Student: The target is the pyocin activator protein PrtN. What kind of site does the antibody meet?

Tutor: A patch of helix, loop and strand near the N-terminus, mixing hydrophobic and polar side chains. Every structure here is computed, and each effect comes from comparing predicted interfaces, not from measurement.

Student: Here is the target: MAKFAPTMNTYQMLFIRYMSPVISLETVVKDYLVHMSIEHAKRLGSRQELPFPVARLGEKGKASWVVNLSDLAVYIDKQTAIAQQDHKAMHNN

And the starting antibody Fv: VH: QVQLQQSAAELARPGASVKMSCKASGYTFTFYLMHWIKQRPGQGLEWIGYIVPDVGYTEYNQKFRDKTTLTADKSSSTAYMQLSSLTSEDSAVYYCARMDMYTAGFDYWGQGTLVTVSA VL: QAVVTQESALTTSPGETVTLTCRSSTGAVTLGHAANWVQEKPDHLFTGLIGGTSIRLPGVPARFSGSLIGDKAALTITGAQTEDEAIYFCALLYNKRFVFGGGTKLTVL

Tutor: Numbering runs sequentially along each chain. Binder residues are labelled VH or VL, and unlabelled ones are the target's. Initially, VH covers M8, Y11, Q12, F15 and I16, both chains touch M19, and VL L31 rests on V22 and L57.

Student: Tell me whether VH V52I should bind better or worse than the starting design.

Tutor: Neither; predicted binding is about equal, so valine stays. Both side chains pack against I16 from CDR-H2, and the extra carbon finds no new partner.

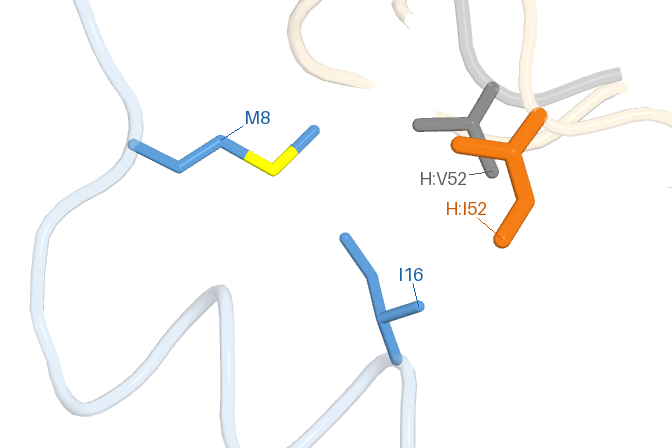
VH V52I near target M8 and I16, with the old side chain gray, the new one orange and target residues blue. Each close-up shows one of several predicted models, with close polar atoms joined by dashes; the text goes by what most predictions agree on, which may be fewer bonds.

Student: Is binding enhanced by VH D54Q?

Tutor: Yes, the prediction improves, making this the running best. The CDR-H2 aspartate hydrogen-bonds to T7 and lies against M8. Glutamine keeps only the M8 contact, while VH L33 gains one with F15. A longer, neutral side chain may suit the methionine, though the contacts don't clearly explain the gain.

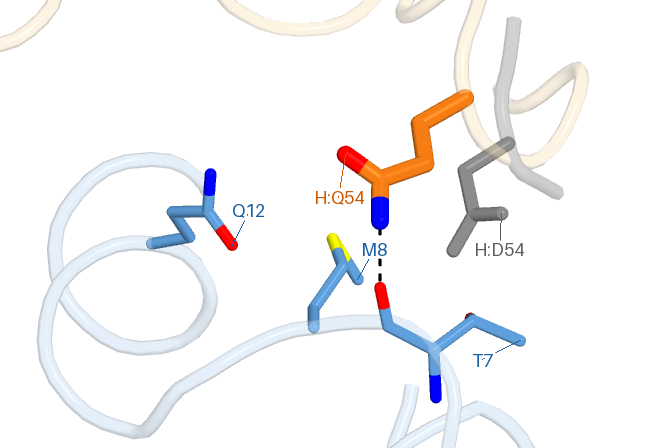
VH D54Q with target T7, M8 and Q12.

Student: Is VH M101F + VL G32E an upgrade or a downgrade?

Tutor: A predicted upgrade, and both mutations carry forward. In CDR-H3, phenylalanine keeps methionine's backbone hydrogen bond to Y11 and its packing on Q12 and F15, and also reaches M8 and I16. In CDR-L1, glycine has no steady contact, whereas glutamate lies along I23 and S24 and hydrogen-bonds to the serine's side chain and backbone. Either mutation could be responsible.

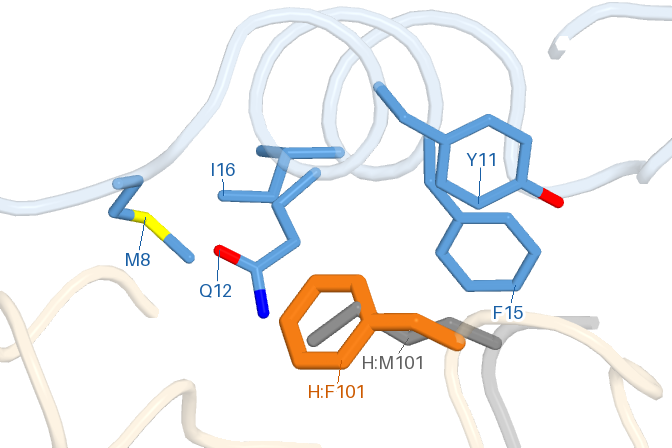
VH M101F with target M8, Y11, Q12, F15 and I16.

Student: Should VH Q54D + VH F101M bind worse than the running best?

Tutor: No, it should bind about the same, and the running best stands. Aspartate packs on M8, which glutamine by now only grazes, and methionine gives up the ring's contacts with M8 and I16. This design is simply the start plus VL G32E, which suggests that the glutamate supplies much of the progress so far.

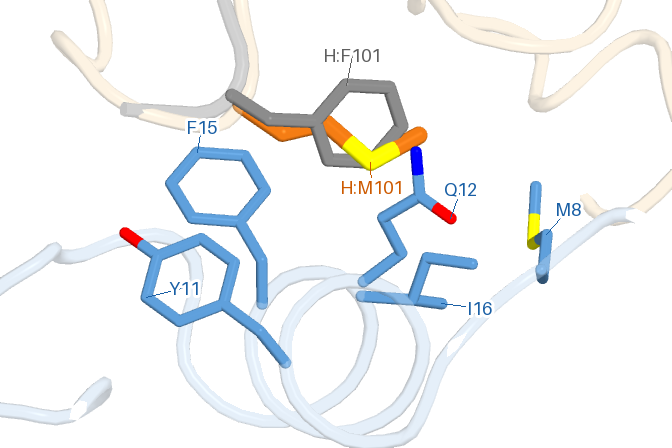
VH F101M with target M8, Y11, Q12, F15 and I16.

Student: Does VH F101Q + VL E32L come out better or worse?

Tutor: Worse, in the prediction. Glutamine holds Y11, Q12 and F15 but misses M8 and I16. Leucine packs on V22, I23, S24 and V66, yet cannot hydrogen-bond to S24. Since methionine at VH 101 gives up the same contacts with little apparent cost, I suspect the lost glutamate.

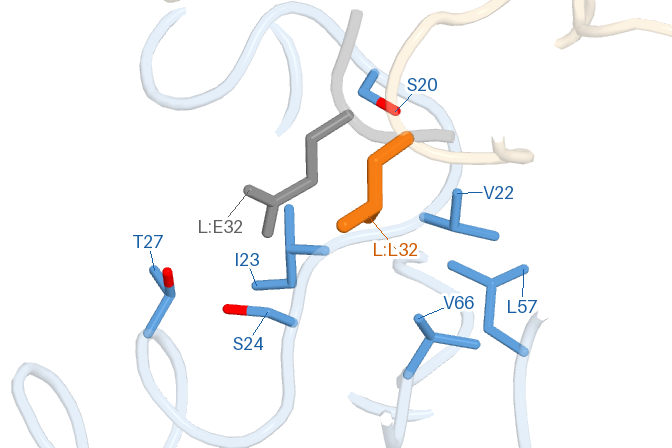
VL E32L with target V22, I23, S24 and V66.

Student: Does VH F101E + VL K96G enhance binding?

Tutor: No, predicted binding is essentially unaltered, so neither is kept. Glutamate retains the backbone bond to Y11, packs on Q12 and F15 and adds a hydrogen bond to Q12, while losing M8 and I16. Glycine in CDR-L3 removes the lysine's contacts with R17 and M19. Neither ring nor lysine looks essential, although opposing effects could cancel.

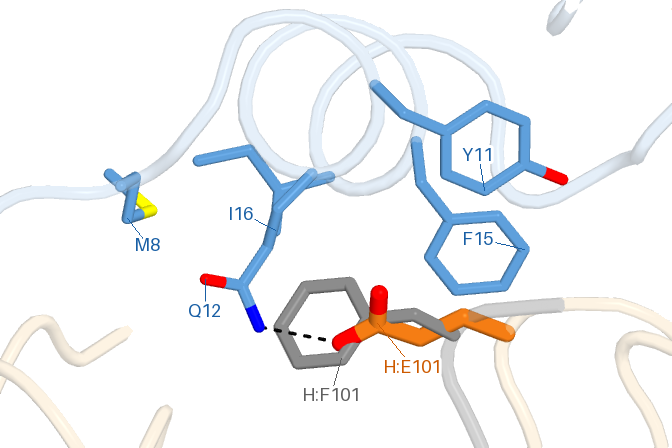
VH F101E with target Y11, Q12 and F15.

Student: Upgrade or downgrade for VH F101S + VH Y102L?

Tutor: A large predicted downgrade, with no reliable bound arrangement to inspect. In the running best, these CDR-H3 rings cover the helix from Y11 to I16, and the tyrosine hydrogen-bonds to N9. Serine may be too small, or the tyrosine may be needed against Y11; this pair cannot separate the two.

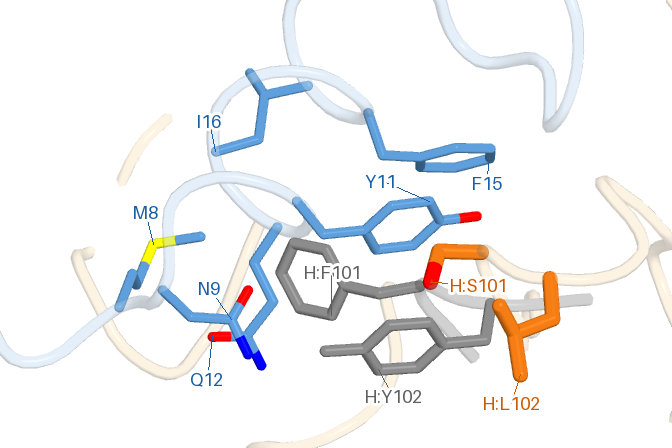
VH F101S + VH Y102L with target N9, Y11, Q12 and F15.

Student: Would you expect VH Y57H + VL A34E to bind worse?

Tutor: Yes, far worse. Histidine in CDR-H2 still touches I16, as tyrosine does. Glutamate in CDR-L1 keeps alanine's contact with S20 and adds a hydrogen bond. However, VL L31 loses V22, VL E32 loses I23, and VH Y102 loses its bond to N9. A large charged residue may crowd the loop, but the histidine could also be at fault.

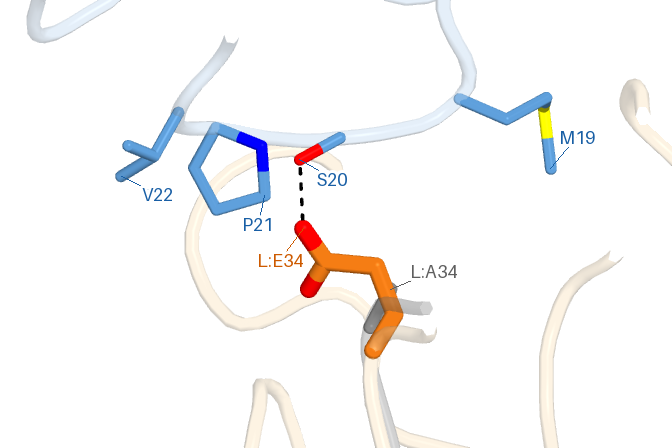
VL A34E with target M19, S20, P21 and V22.

Student: Tell me how VH Y50G + VL L31I compares with the running best.

Tutor: Binding is predicted to be about equal, so nothing changes. Glycine removes the CDR-H2 tyrosine's contact with M19, while isoleucine in CDR-L1 covers V22 and L57 just as leucine does. Other residues also touch M19, which may make that ring dispensable.

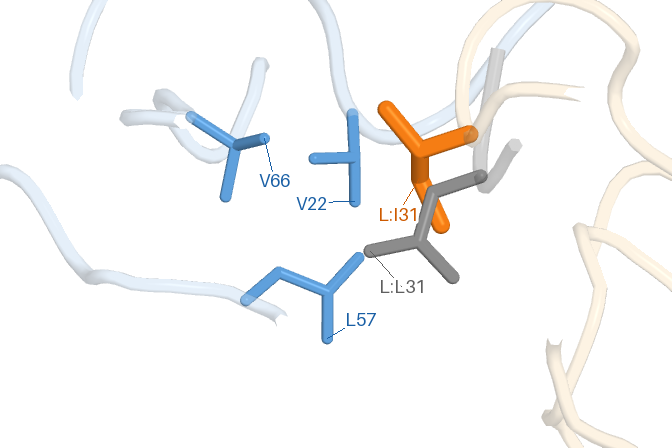
VL L31I with target V22, L57 and V66.

Student: Is binding enhanced by VH V55I + VL L93N?

Tutor: Yes, in the model, and this becomes the running best. Isoleucine in CDR-H2 packs on M8, like valine. Asparagine in CDR-L3 keeps leucine's contact with M19 and adds hydrogen bonds to the backbone of Y18 and M19. VL E32 also gains a bond to T27. Satisfying exposed backbone is a plausible explanation, but neither mutation appears alone.

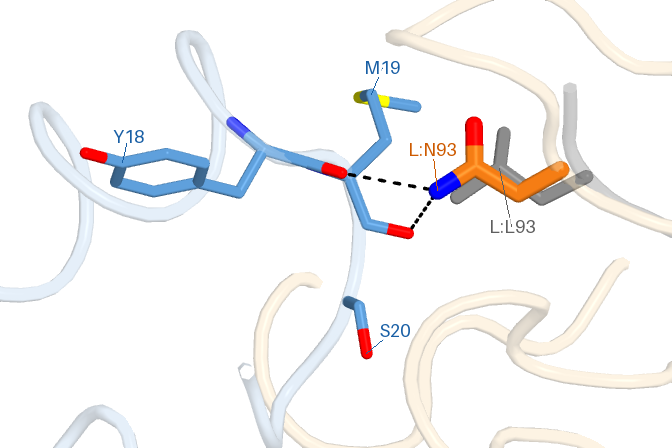
VL L93N with target Y18, M19 and S20.

Student: Is VL E32D + VL F98L a step up or down?

Tutor: Neither; it is predicted to be a sideways move and is set aside. Aspartate keeps the I23 contact and the hydrogen bonds to S24 and T27, so a shorter acid seems sufficient. The CDR-L3 phenylalanine only brushes M19, and leucine makes no lasting contact. VL N93 loses its hold on M19 without an evident net cost.

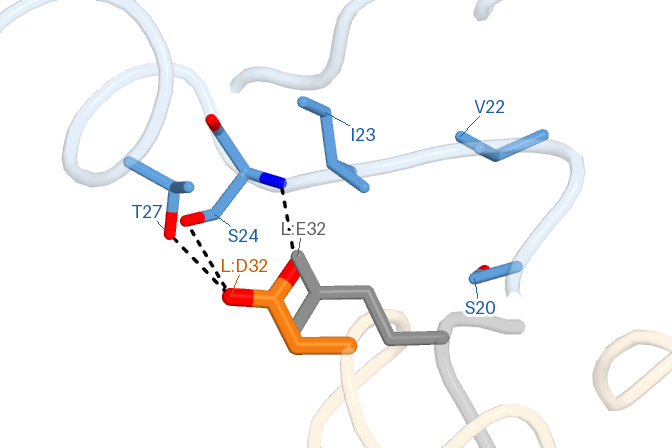
VL E32D with target I23, S24 and T27.

Student: Should VH D100E + VL E32T bind worse than the running best?

Tutor: Yes, it should bind worse. Either acid at VH 100, in CDR-H3, scarcely reaches F15. Threonine packs on V22 and I23 and makes a backbone bond to S20, but the bonds to S24 and T27 disappear. Both designs that remove the acid from VL 32 decline, so its loss is the likely cause.

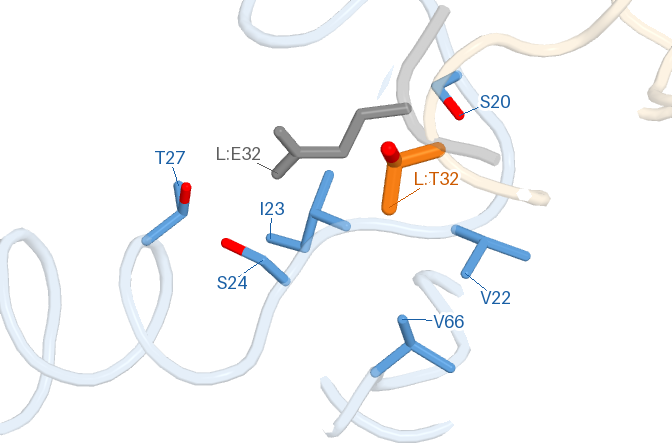
VL E32T with target S20, V22, I23, S24 and T27.

Student: Better or worse with VH F101M + VL N93K?

Tutor: Neither; computed binding is about level, and the running best stays. Methionine again keeps Y11, Q12 and F15 while releasing M8 and I16. Lysine loses the bond to the M19 backbone but keeps the one to Y18, and packs on M19 and S20. A hydrogen-bond donor may matter more here than asparagine itself.

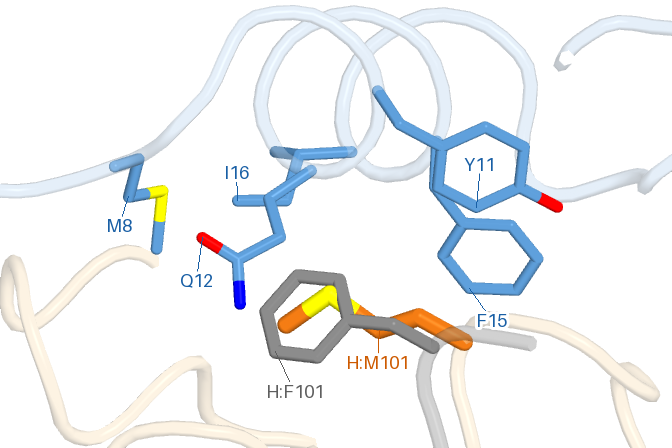
VH F101M with target M8, Y11, Q12, F15 and I16.

Student: Does VL K96R improve binding?

Tutor: No, the prediction is essentially unchanged, so lysine stays. Both lie along R17, Y18 and M19. Arginine adds a hydrogen bond to the R17 backbone, which may do little more than replace one to water.

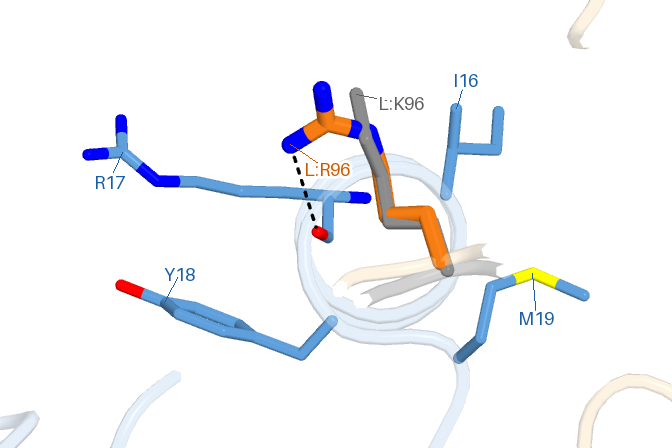
VL K96R with target R17, Y18 and M19.

Student: Is VL N95D an upgrade or a downgrade?

Tutor: Neither, by the prediction, and it is not adopted. At this CDR-L3 position, neither the amide nor the acid steadily touches the target.

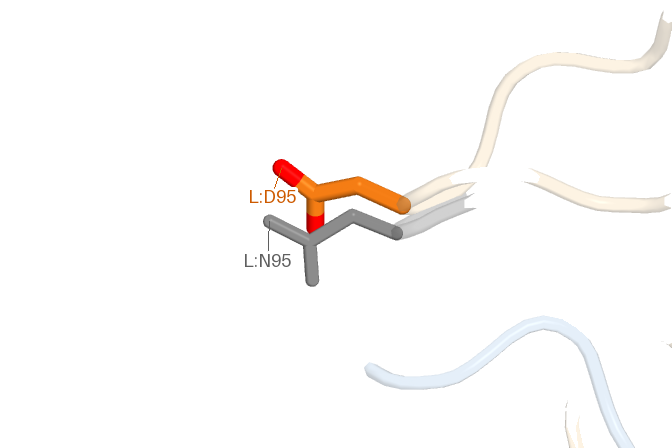
VL N95D, with no target residue close enough to be drawn.

Student: Which design is best overall?

Tutor: The one carrying VH D54Q + VH V55I + VH M101F + VL G32E + VL L93N. It is predicted to bind far better than the start, with moderate confidence in the interface.

Its sequence is: VH: QVQLQQSAAELARPGASVKMSCKASGYTFTFYLMHWIKQRPGQGLEWIGYIVPQIGYTEYNQKFRDKTTLTADKSSSTAYMQLSSLTSEDSAVYYCARMDFYTAGFDYWGQGTLVTVSA VL: QAVVTQESALTTSPGETVTLTCRSSTGAVTLEHAANWVQEKPDHLFTGLIGGTSIRLPGVPARFSGSLIGDKAALTITGAQTEDEAIYFCALNYNKRFVFGGGTKLTVL

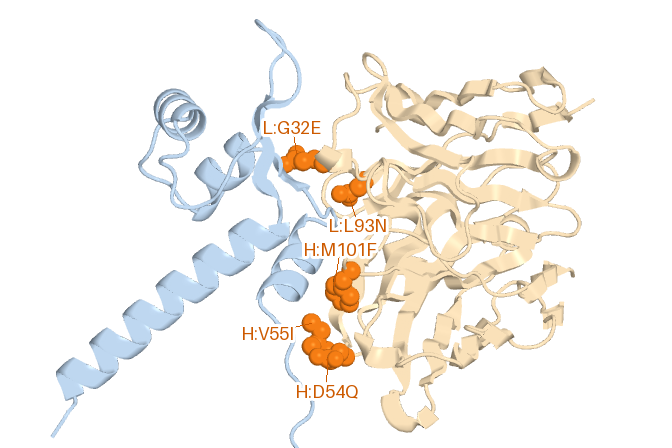
The whole final complex, with the target pale blue, the binder pale orange and side chains that differ from the start as orange spheres.

Student: So what does this target want from a binder?

Tutor: The predictions most clearly favor an acid at VL 32, glutamate or aspartate, hydrogen-bonding to S24 and T27. They also favor a donor at VL 93, asparagine or lysine, facing the backbone around Y18. VH 101 accepts phenylalanine, methionine or glutamate against Q12 and F15, with VH Y102 beside it on Y11. Hydrophobic side chains at VH 52 and VH 55 cover M8 and I16, and leucine or isoleucine at VL 31 covers V22 and L57.

VH 50, VL 95, VL 96 and VL 98 appear forgiving. The predictions argue against leucine or threonine at VL 32, against shrinking VH 101 and VH 102 together, and against pairing VH Y57H with VL A34E, where the small alanine facing S20 is the safer choice.